# Substitutions in a nanobody against a histidine kinase/HSP90-like ATPase domain

The target was a histidine kinase/HSP90-like ATPase domain-containing protein from Microbacteriaceae.

Target sequence: MSTSSFEVEATVESLDVVQDHFARWWDGLGIDDPALRFKLETALAEIAANIVEHTRRTDREAGRRYTVDLDATGQELTAVLTDNGRPADVDLGAVTMADVHEESGRGLALAIAALDRLEHRHEHGRNVWTLVCER

Starting nanobody, numbered sequentially along the chain: EVQLVESGGGLVQPGGSLRLSCTTSTSNFSEYIMGWYRQAPGKQRELVASITPEDETNYADSMKGRFTISRDNARNTVFLEMNNLTTEDTAVYYCNAIHIGEGNNMRVYWGQGTQVTVSS

Structure prediction before any mutation:
Amino acid sequence: MSTSSFEVEATVESLDVVQDHFARWWDGLGIDDPALRFKLETALAEIAANIVEHTRRTDREAGRRYTVDLDATGQELTAVLTDNGRPADVDLGAVTMADVHEESGRGLALAIAALDRLEHRHEHGRNVWTLVCER
Amino acid sequence: EVQLVESGGGLVQPGGSLRLSCTTSTSNFSEYIMGWYRQAPGKQRELVASITPEDETNYADSMKGRFTISRDNARNTVFLEMNNLTTEDTAVYYCNAIHIGEGNNMRVYWGQGTQVTVSS
């Protein structure tokens, strides 16, 4: 089983760091399935961007961080993003489909469409996003 | 745990119509955002239509005027009426349910899908 775990600041600058970690993890798996990579990579990028935007809007304290835990089994690929911010507002525009045509709501809609499972919970002072693609 | 069961798929000729149904196992169905997605072979899954607890509907641009989503909260069922079908509508159609509960907890549920084939 191949796992990767890392922590970054919730900033726009750190989005490239997340993408770099994902690419290294993916390459280490030896999976030849570009469509599967695209699904999880896209969803991860969209959720990470949502964390950054929510943190920027709601929390002016420096040093907010989130962790990304990547895991691959023979059955599933999983990404779990955990932050220590205030409870995330799920973008109701994206999930109510009122904003399907607007750029700002499109990211969560894309993640929902790409993933086999998606959950968000706020528990114990943390937001936890769970993203699953079935192999 | 919410289970979604789609029905109504099948083979239809171009220009034909089908009505899809999706029944859920939950007691709080009226709180869910219900939707239909589809996935053609080799394509990404795409939204077809959604309907909110307040009966607000949204459609992908290519579906407007041909497809209609509706819900029956008393029967825990969402419908997709599809008219004037073409071969480009051939896909597996998936029922989708999204619940946003207390604390903005979100859960997304999928059915197993029902095949729609448009062929002469």
């Amino acid at each position: 089983m191949s796992t990767s775990s890392f922590e970054v600041e919730a900033t726009v600058e750190s989005l490239d760091v997340v993408q770099d970690h994902f690419a290294r993890w993916w390459d280490g798996l030896g999976i030849d399935d570009p469509a599967l990579r695209f699904k999880l990579e896209t969803a991860l990028a969209e959720i990470a961007a949502n964390i950054v935007e929510h943190t920027r809007r709601t929390d002016r304290e420096a040093g907010r961080r989130y962790t990304v835990d990547l895991d691959a089994t023979g059955q599933e690929l999983t990404a779990v993003l955990t932050d220590n911010g205030r409870p995330a507002d799920v973008d109701l525009g994206a999930v109510t489909m009122a904003d399907v045509h607007e750029e700002s709501g499109r990211g969560l809609a894309l993640a929902i469409a790409a993933l086999d499972r998606l959950e968000h919970r706020h528990e114990h002072g943390r937001n936890v996003w769970t993203l699953v693609c079935e192999r | 745990e919410v289970q979604l069961v789609e029905s109504g798929g099948g083979l239809v000729q171009p220009g034909g119509s089908l009505r899809l149904s999706c029944t859920t196992s939950t007691s709080n169905f009226s709180e869910y955002i219900m939707g239909w997605y589809r996935q053609a072979p080799g394509k990404q899954r795409e939204l077809v239509a959604s309907i909110t607890p307040e009966d607000e509907t949204n459609y992908a641009d290519s579906m407007k005027g041909r497809f209609t989503i509706s819900r029956d909260n008393a029967r825990n069922t969402v419908f997709l009426e599809m008219n004037n079908l073409t071969t480009e509508d051939t896909a597996v159609y998936y029922c989708n349910a999204i619940h946003i509960g207390e604390g903005n907890n979100m859960r997304v549920y999928w059915g197993q899908g029902t095949q729609v084939t448009v062929s002469s």

All structures and binding effects were predicted by a model, and experiments might show something different.

## 1. V108I

Predicted affinity increased with V108I, in the binder's CDR3. Val108 had packed against target Ile112 and shared a backbone hydrogen bond with target Leu118, which lies in a strand. Isoleucine kept both interactions and also packed against target Arg117 and Leu118. Nearby, binder Met106 gained contact with target Ile112, and binder Trp110 with target Asp116. The extra carbon probably filled spare room while preserving the β-branched shape that suits strand pairing. This variant became the current lead.

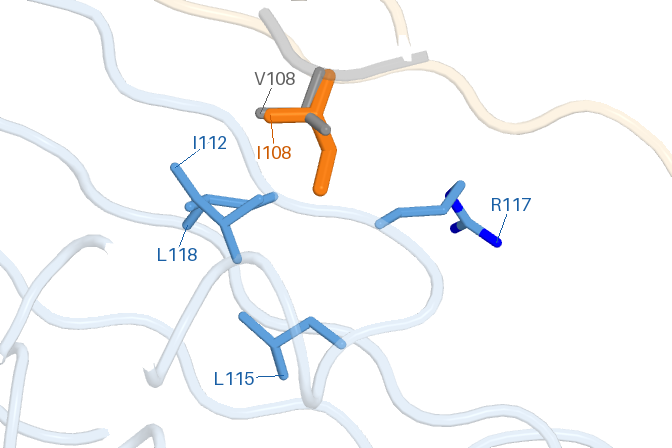
V108I with target Ile112, Leu115, Arg117 and Leu118, showing the old side chain in gray, the new one in orange and target residues in blue. Dashes in these pictures mark polar contacts in a single prediction; the discussion ignores those that don't recur across predictions.

## 2. N58I

The CDR2 variant N58I was predicted to bind far more weakly than the current lead and was dropped. Asn58 had formed a hydrogen bond to the backbone of target Thr96, whereas isoleucine rested against target Ala98. A hydrocarbon side chain cannot supply that bond, and the new packing was apparently a poor replacement.

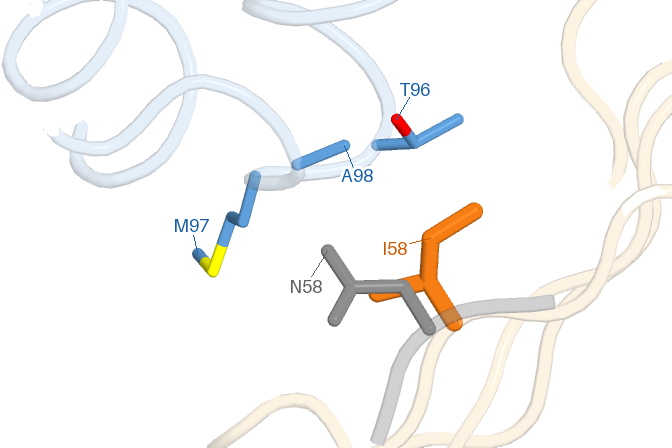
N58I beside target Thr96, Met97 and Ala98.

## 3. M106H

Predicted affinity fell sharply with M106H in CDR3, so methionine stayed. Met106 had lain against target Ile112 and Leu118 while its backbone paired with target His120. The histidine variant could not be placed reliably, leaving its contacts unknown. A rigid, polar ring may be ill suited to a hydrophobic surface that a flexible methionine can follow.

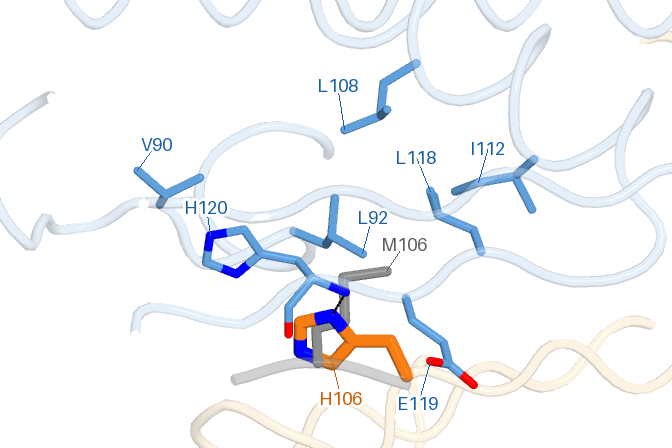
M106H with target Val90, Leu92, Leu108, Ile112, Leu118 and His120 among the surrounding residues.

## 4. Y59F

Y59F, in CDR2, left predicted affinity essentially unchanged and was not adopted. Tyr59 had only grazed target Ala98 and Asp99, and phenylalanine remained in marginal contact with Ala98. The tyrosine hydroxyl appeared to contribute little at this edge of the interface.

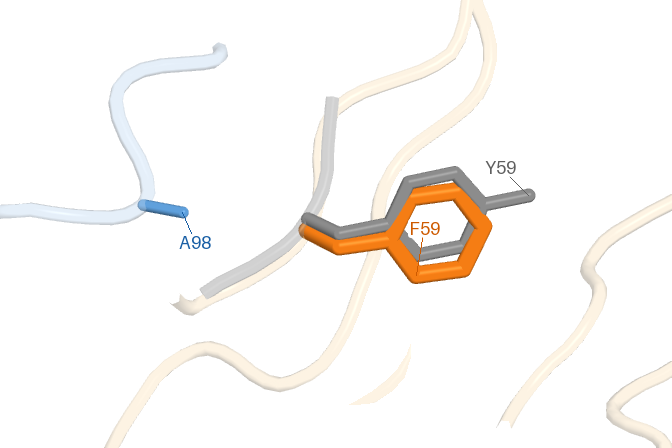
Y59F next to target Ala98.

## 5. N105A

N105A caused a large decrease in predicted affinity, and the current lead stood. In CDR3, Asn105 had packed against target Arg121 and hydrogen-bonded to the backbone of target His122. Alanine merely brushed target His120 and Arg121, and binder Ile33 also lost its packing against target Leu92. Removing the amide probably released an anchor between the loop and the target strand.

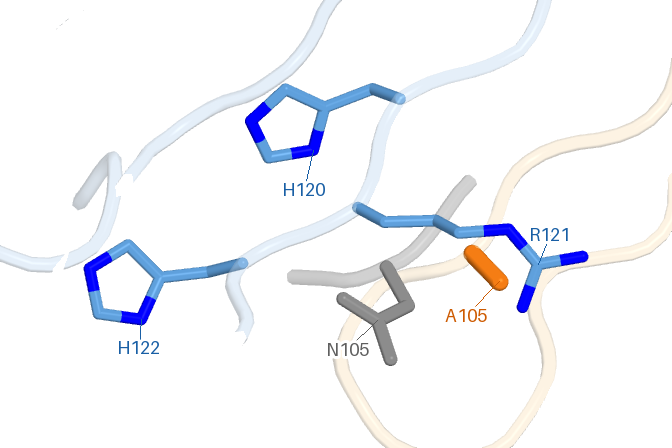
N105A alongside target His120, Arg121 and His122.

## 6. N105V

The N105V variant was also predicted to bind much more weakly and was set aside. No dependable binding arrangement emerged for comparison with the contacts that Asn105 made to target Arg121 and His122. Valine offers more bulk than alanine but likewise lacks a hydrogen-bonding side chain, so both results were consistent with a need for the amide.

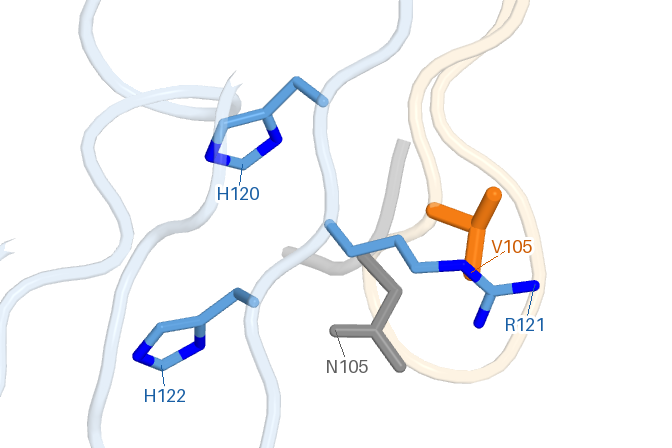
N105V and the target strand residues His120, Arg121 and His122.

## 7. M106T

With M106T, predicted affinity decreased steeply, and Met106 was again retained. The modelled complex was too uncertain to assign contacts to threonine. Being short and partly polar, it may have been unable to span target Ile112 and Leu118 as methionine had. Together with M106H, this suggested a preference for a long, flexible, nonpolar side chain.

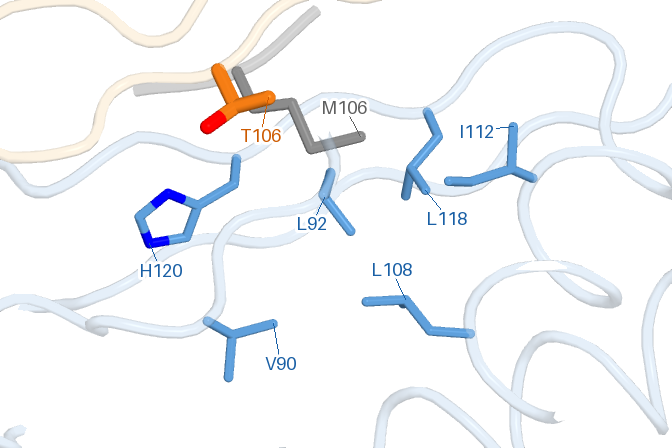
M106T with target Val90, Leu92, Leu108, Ile112, Leu118 and His120.

## 8. I98L

I98L, near the start of CDR3, produced a large fall in predicted affinity and was not kept. Ile98 had packed against Ile112 on a target helix, but the leucine variant yielded no trustworthy structure. The two side chains have the same size and similar hydrophobicity, so the position of the branch may have mattered, although no contacts were available to confirm this.

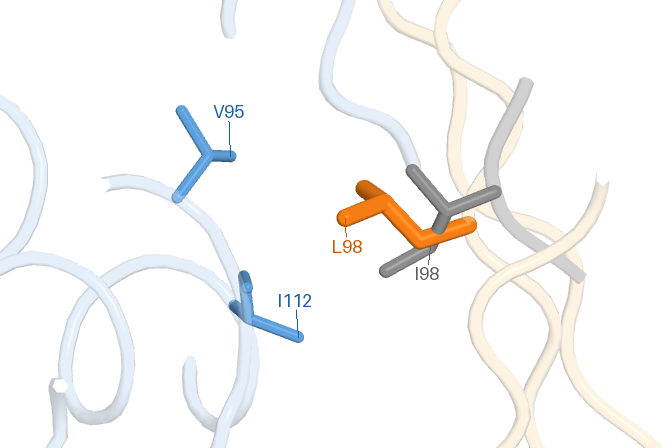
I98L near target Val95 and Ile112.

## 9. I108M

Predicted affinity held about level with I108M, and the current lead kept isoleucine. Methionine preserved this CDR3 position's packing against target Ile112, Arg117 and Leu118, along with the backbone bond to Leu118, and additionally reached target Leu115. Any benefit from that contact may have been offset by the cost of ordering a more flexible side chain.

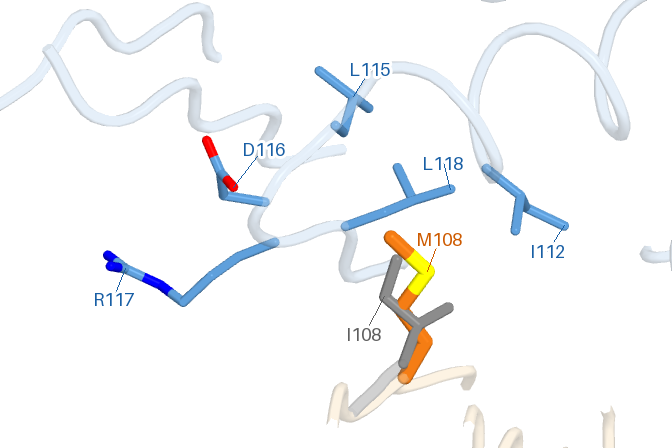
I108M among target Ile112, Leu115, Asp116, Arg117 and Leu118.

## 10. S50N

The CDR2 variant S50N was predicted to bind more tightly and became the current lead, carrying V108I with it. Ser50 had simply packed against target Thr96. Asparagine kept that contact and added a hydrogen bond to the Thr96 backbone, plausibly because its amide reached farther than the serine hydroxyl.

Other contacts shifted as well. Binder Asn58 lost its own bond to that backbone, and binder Ile98 gained packing against target Val95. Binder Arg107 exchanged a salt bridge with target Glu119 for packing and no longer lay near the like-charged target Arg121. The predicted gain therefore could not be assigned to the new bond alone.

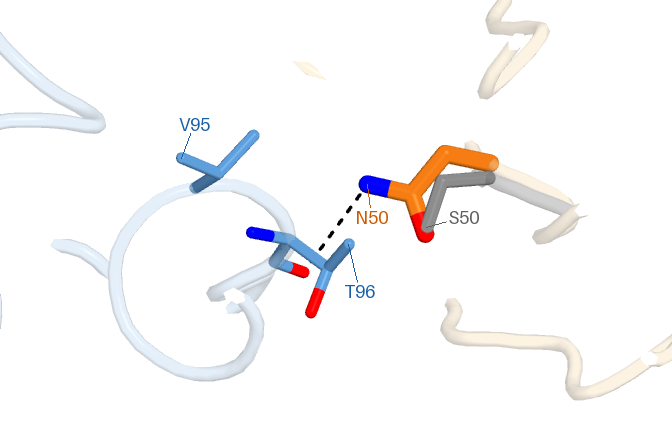
S50N beside target Val95 and Thr96.

## 11. Y59F

Made again in the lead containing Asn50, Y59F had no appreciable effect on predicted affinity and was not carried forward. Tyrosine and phenylalanine each made only glancing contact with target Ala98, which again suggested that the hydroxyl was dispensable.

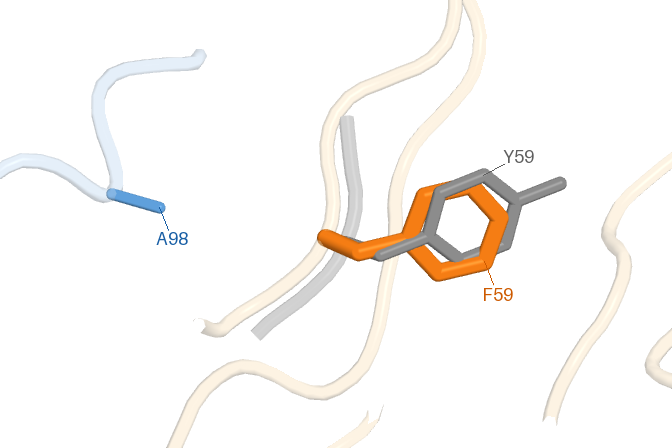
Y59F in the Asn50 background, with target Ala98.

## 12. I108Y

Predicted affinity fell greatly with I108Y, so isoleucine remained. Tyrosine still packed against target Ile112, Arg117 and Leu118, and it hydrogen-bonded to the backbones of Ile112 and Leu118. Elsewhere, however, packing was lost between binder Leu47 and target Ala98 and between binder Ile98 and target Val95, while binder Arg107 approached the positive target Arg121. Since valine, isoleucine and methionine had all been accommodated, the ring was probably too bulky and shifted how the nanobody sat.

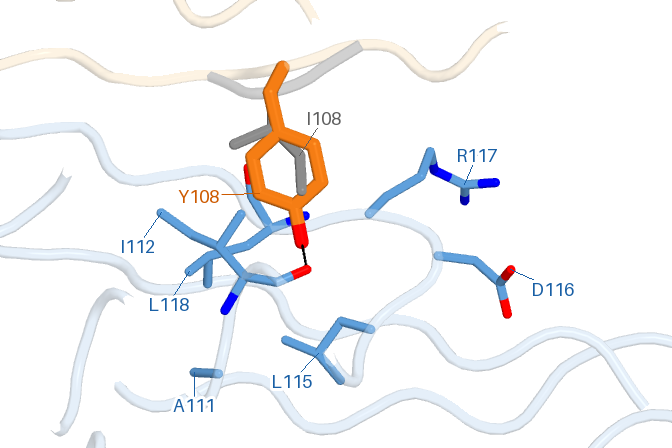
I108Y with target Ala111, Ile112, Leu115, Asp116, Arg117 and Leu118.

## 13. N58K

N58K decreased predicted affinity and was discarded. In the current lead, Asn58 only skimmed target Thr96 and Ala98. Lysine made similarly faint contact with target Met97 and Asp99, forming no salt bridge. Binder Asp61 no longer lay near the like-charged target Asp99, but binder Leu47 lost its packing against target Ala98. Taken with N58I, this suggested that a compact, neutral, polar residue fitted best here, even without the earlier hydrogen bond.

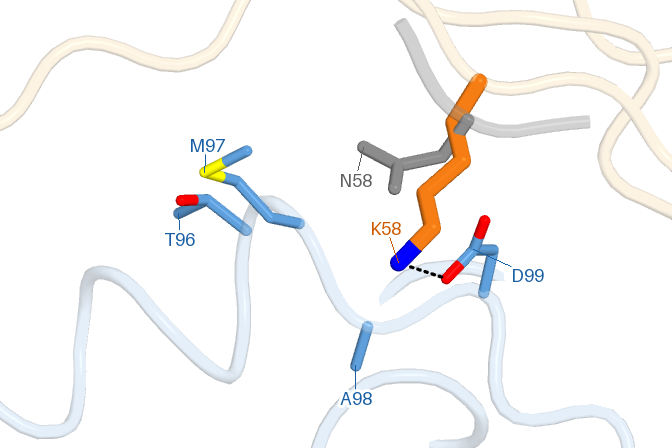
N58K near target Thr96, Met97, Ala98 and Asp99.

## 14. N50D

The N50D variant was predicted to bind more weakly, and Asn50 was kept. Aspartate still packed against target Thr96 but lost the hydrogen bond to its backbone. Although shaped much like asparagine, charged aspartate has no side-chain hydrogen to donate, which probably explained that loss. Binder Leu47 and Ile98 also lost packing against target Ala98 and Val95, respectively, while binder Trp110 gained contact with target Ile112.

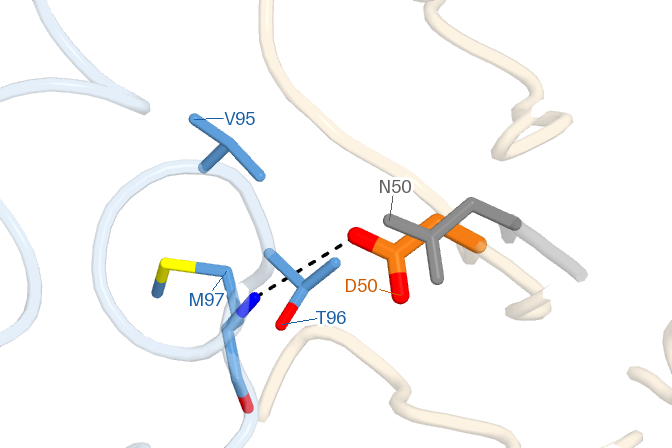
N50D beside target Val95, Thr96 and Met97.

## 15. T52H

A steep fall in predicted affinity followed T52H in CDR2, leaving the current lead in place. Thr52 had scarcely contacted target Thr96, whereas histidine packed against target Leu92. Binder Ile100 also gained contact with Leu92, but binder Asn104 lost packing against target Val90, and binder Arg107 came close to the like-charged target Arg121. The larger ring may have disturbed CDR3, though the contacts did not clearly explain so large an effect.

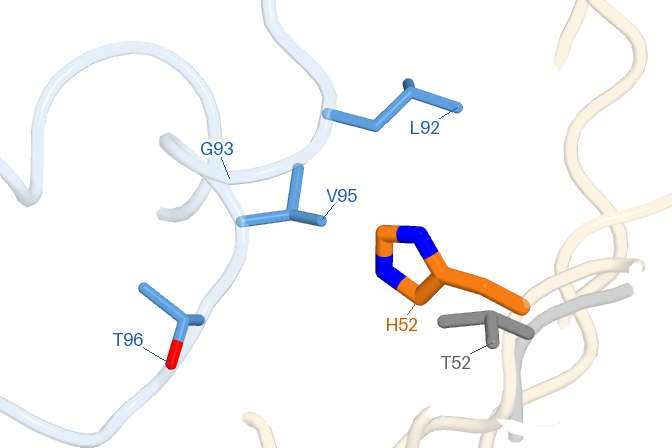
T52H with target Leu92, Gly93, Val95 and Thr96.

## 16. G101D

Predicted affinity rose with G101D in CDR3, and this variant became the current lead. Neither glycine nor aspartate made a persistent contact with the target. Elsewhere, binder Thr52 gained packing against target Leu92, and binder Met106 lost it against target Ile112. These changes did not account for the result. One possibility was that replacing a flexible glycine restricted the loop to shapes more compatible with binding.

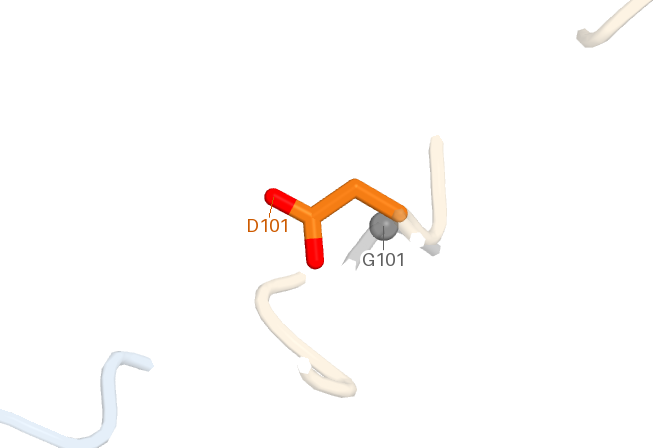
G101D, with no target residue close enough to be drawn.

## Final design and target preferences

The best design was S50N+G101D+V108I. It was predicted to bind far more tightly than the starting nanobody, and its interface was modelled with confidence.

Final sequence: EVQLVESGGGLVQPGGSLRLSCTTSTSNFSEYIMGWYRQAPGKQRELVANITPEDETNYADSMKGRFTISRDNARNTVFLEMNNLTTEDTAVYYCNAIHIDEGNNMRIYWGQGTQVTVSS

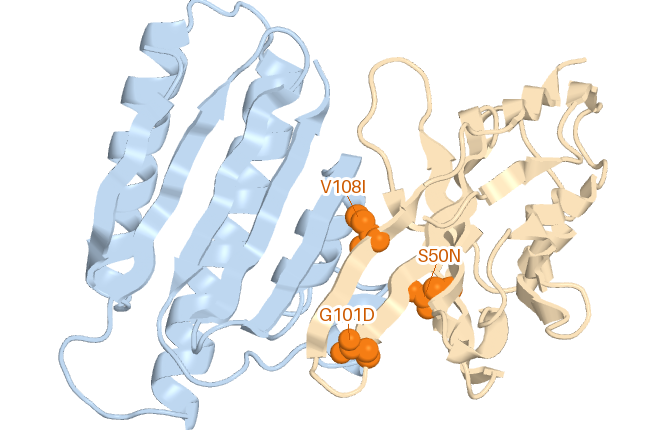
The final complex, with the target in pale blue, the binder in pale orange and the side chains changed by S50N+G101D+V108I as orange spheres.

CDR3 carried much of the modelled interface, with the backbones of Met106 and Ile108 pairing with target His120 and Leu118. Framework residues, which were never varied, extended the surface. Binder Tyr37, Gln44, Leu47 and Trp110 packed against target Ala113, Phe38, Ala98 and Asp116, respectively, and binder Arg45 hydrogen-bonded to the backbones of target Ala113 and Leu115.

Against the hydrophobic surface formed by target Val90, Ile112 and Leu118, the predictions favored closely fitted nonpolar binder side chains: isoleucine at 98, methionine at 106, and isoleucine or methionine at 108. For the backbone of target Thr96 and His122, they favored hydrogen-bonding asparagines at binder positions 50 and 105. They also favored keeping binder Thr52 and Asn58 and placing aspartate at 101, while position 59 accepted tyrosine or phenylalanine.

The binder substitutions to avoid, according to the predictions, were those that removed the amide at 50, 58 or 105, introduced a bulky ring at 52 or 108, put a more polar residue at 106, or moved the side-chain branch at 98.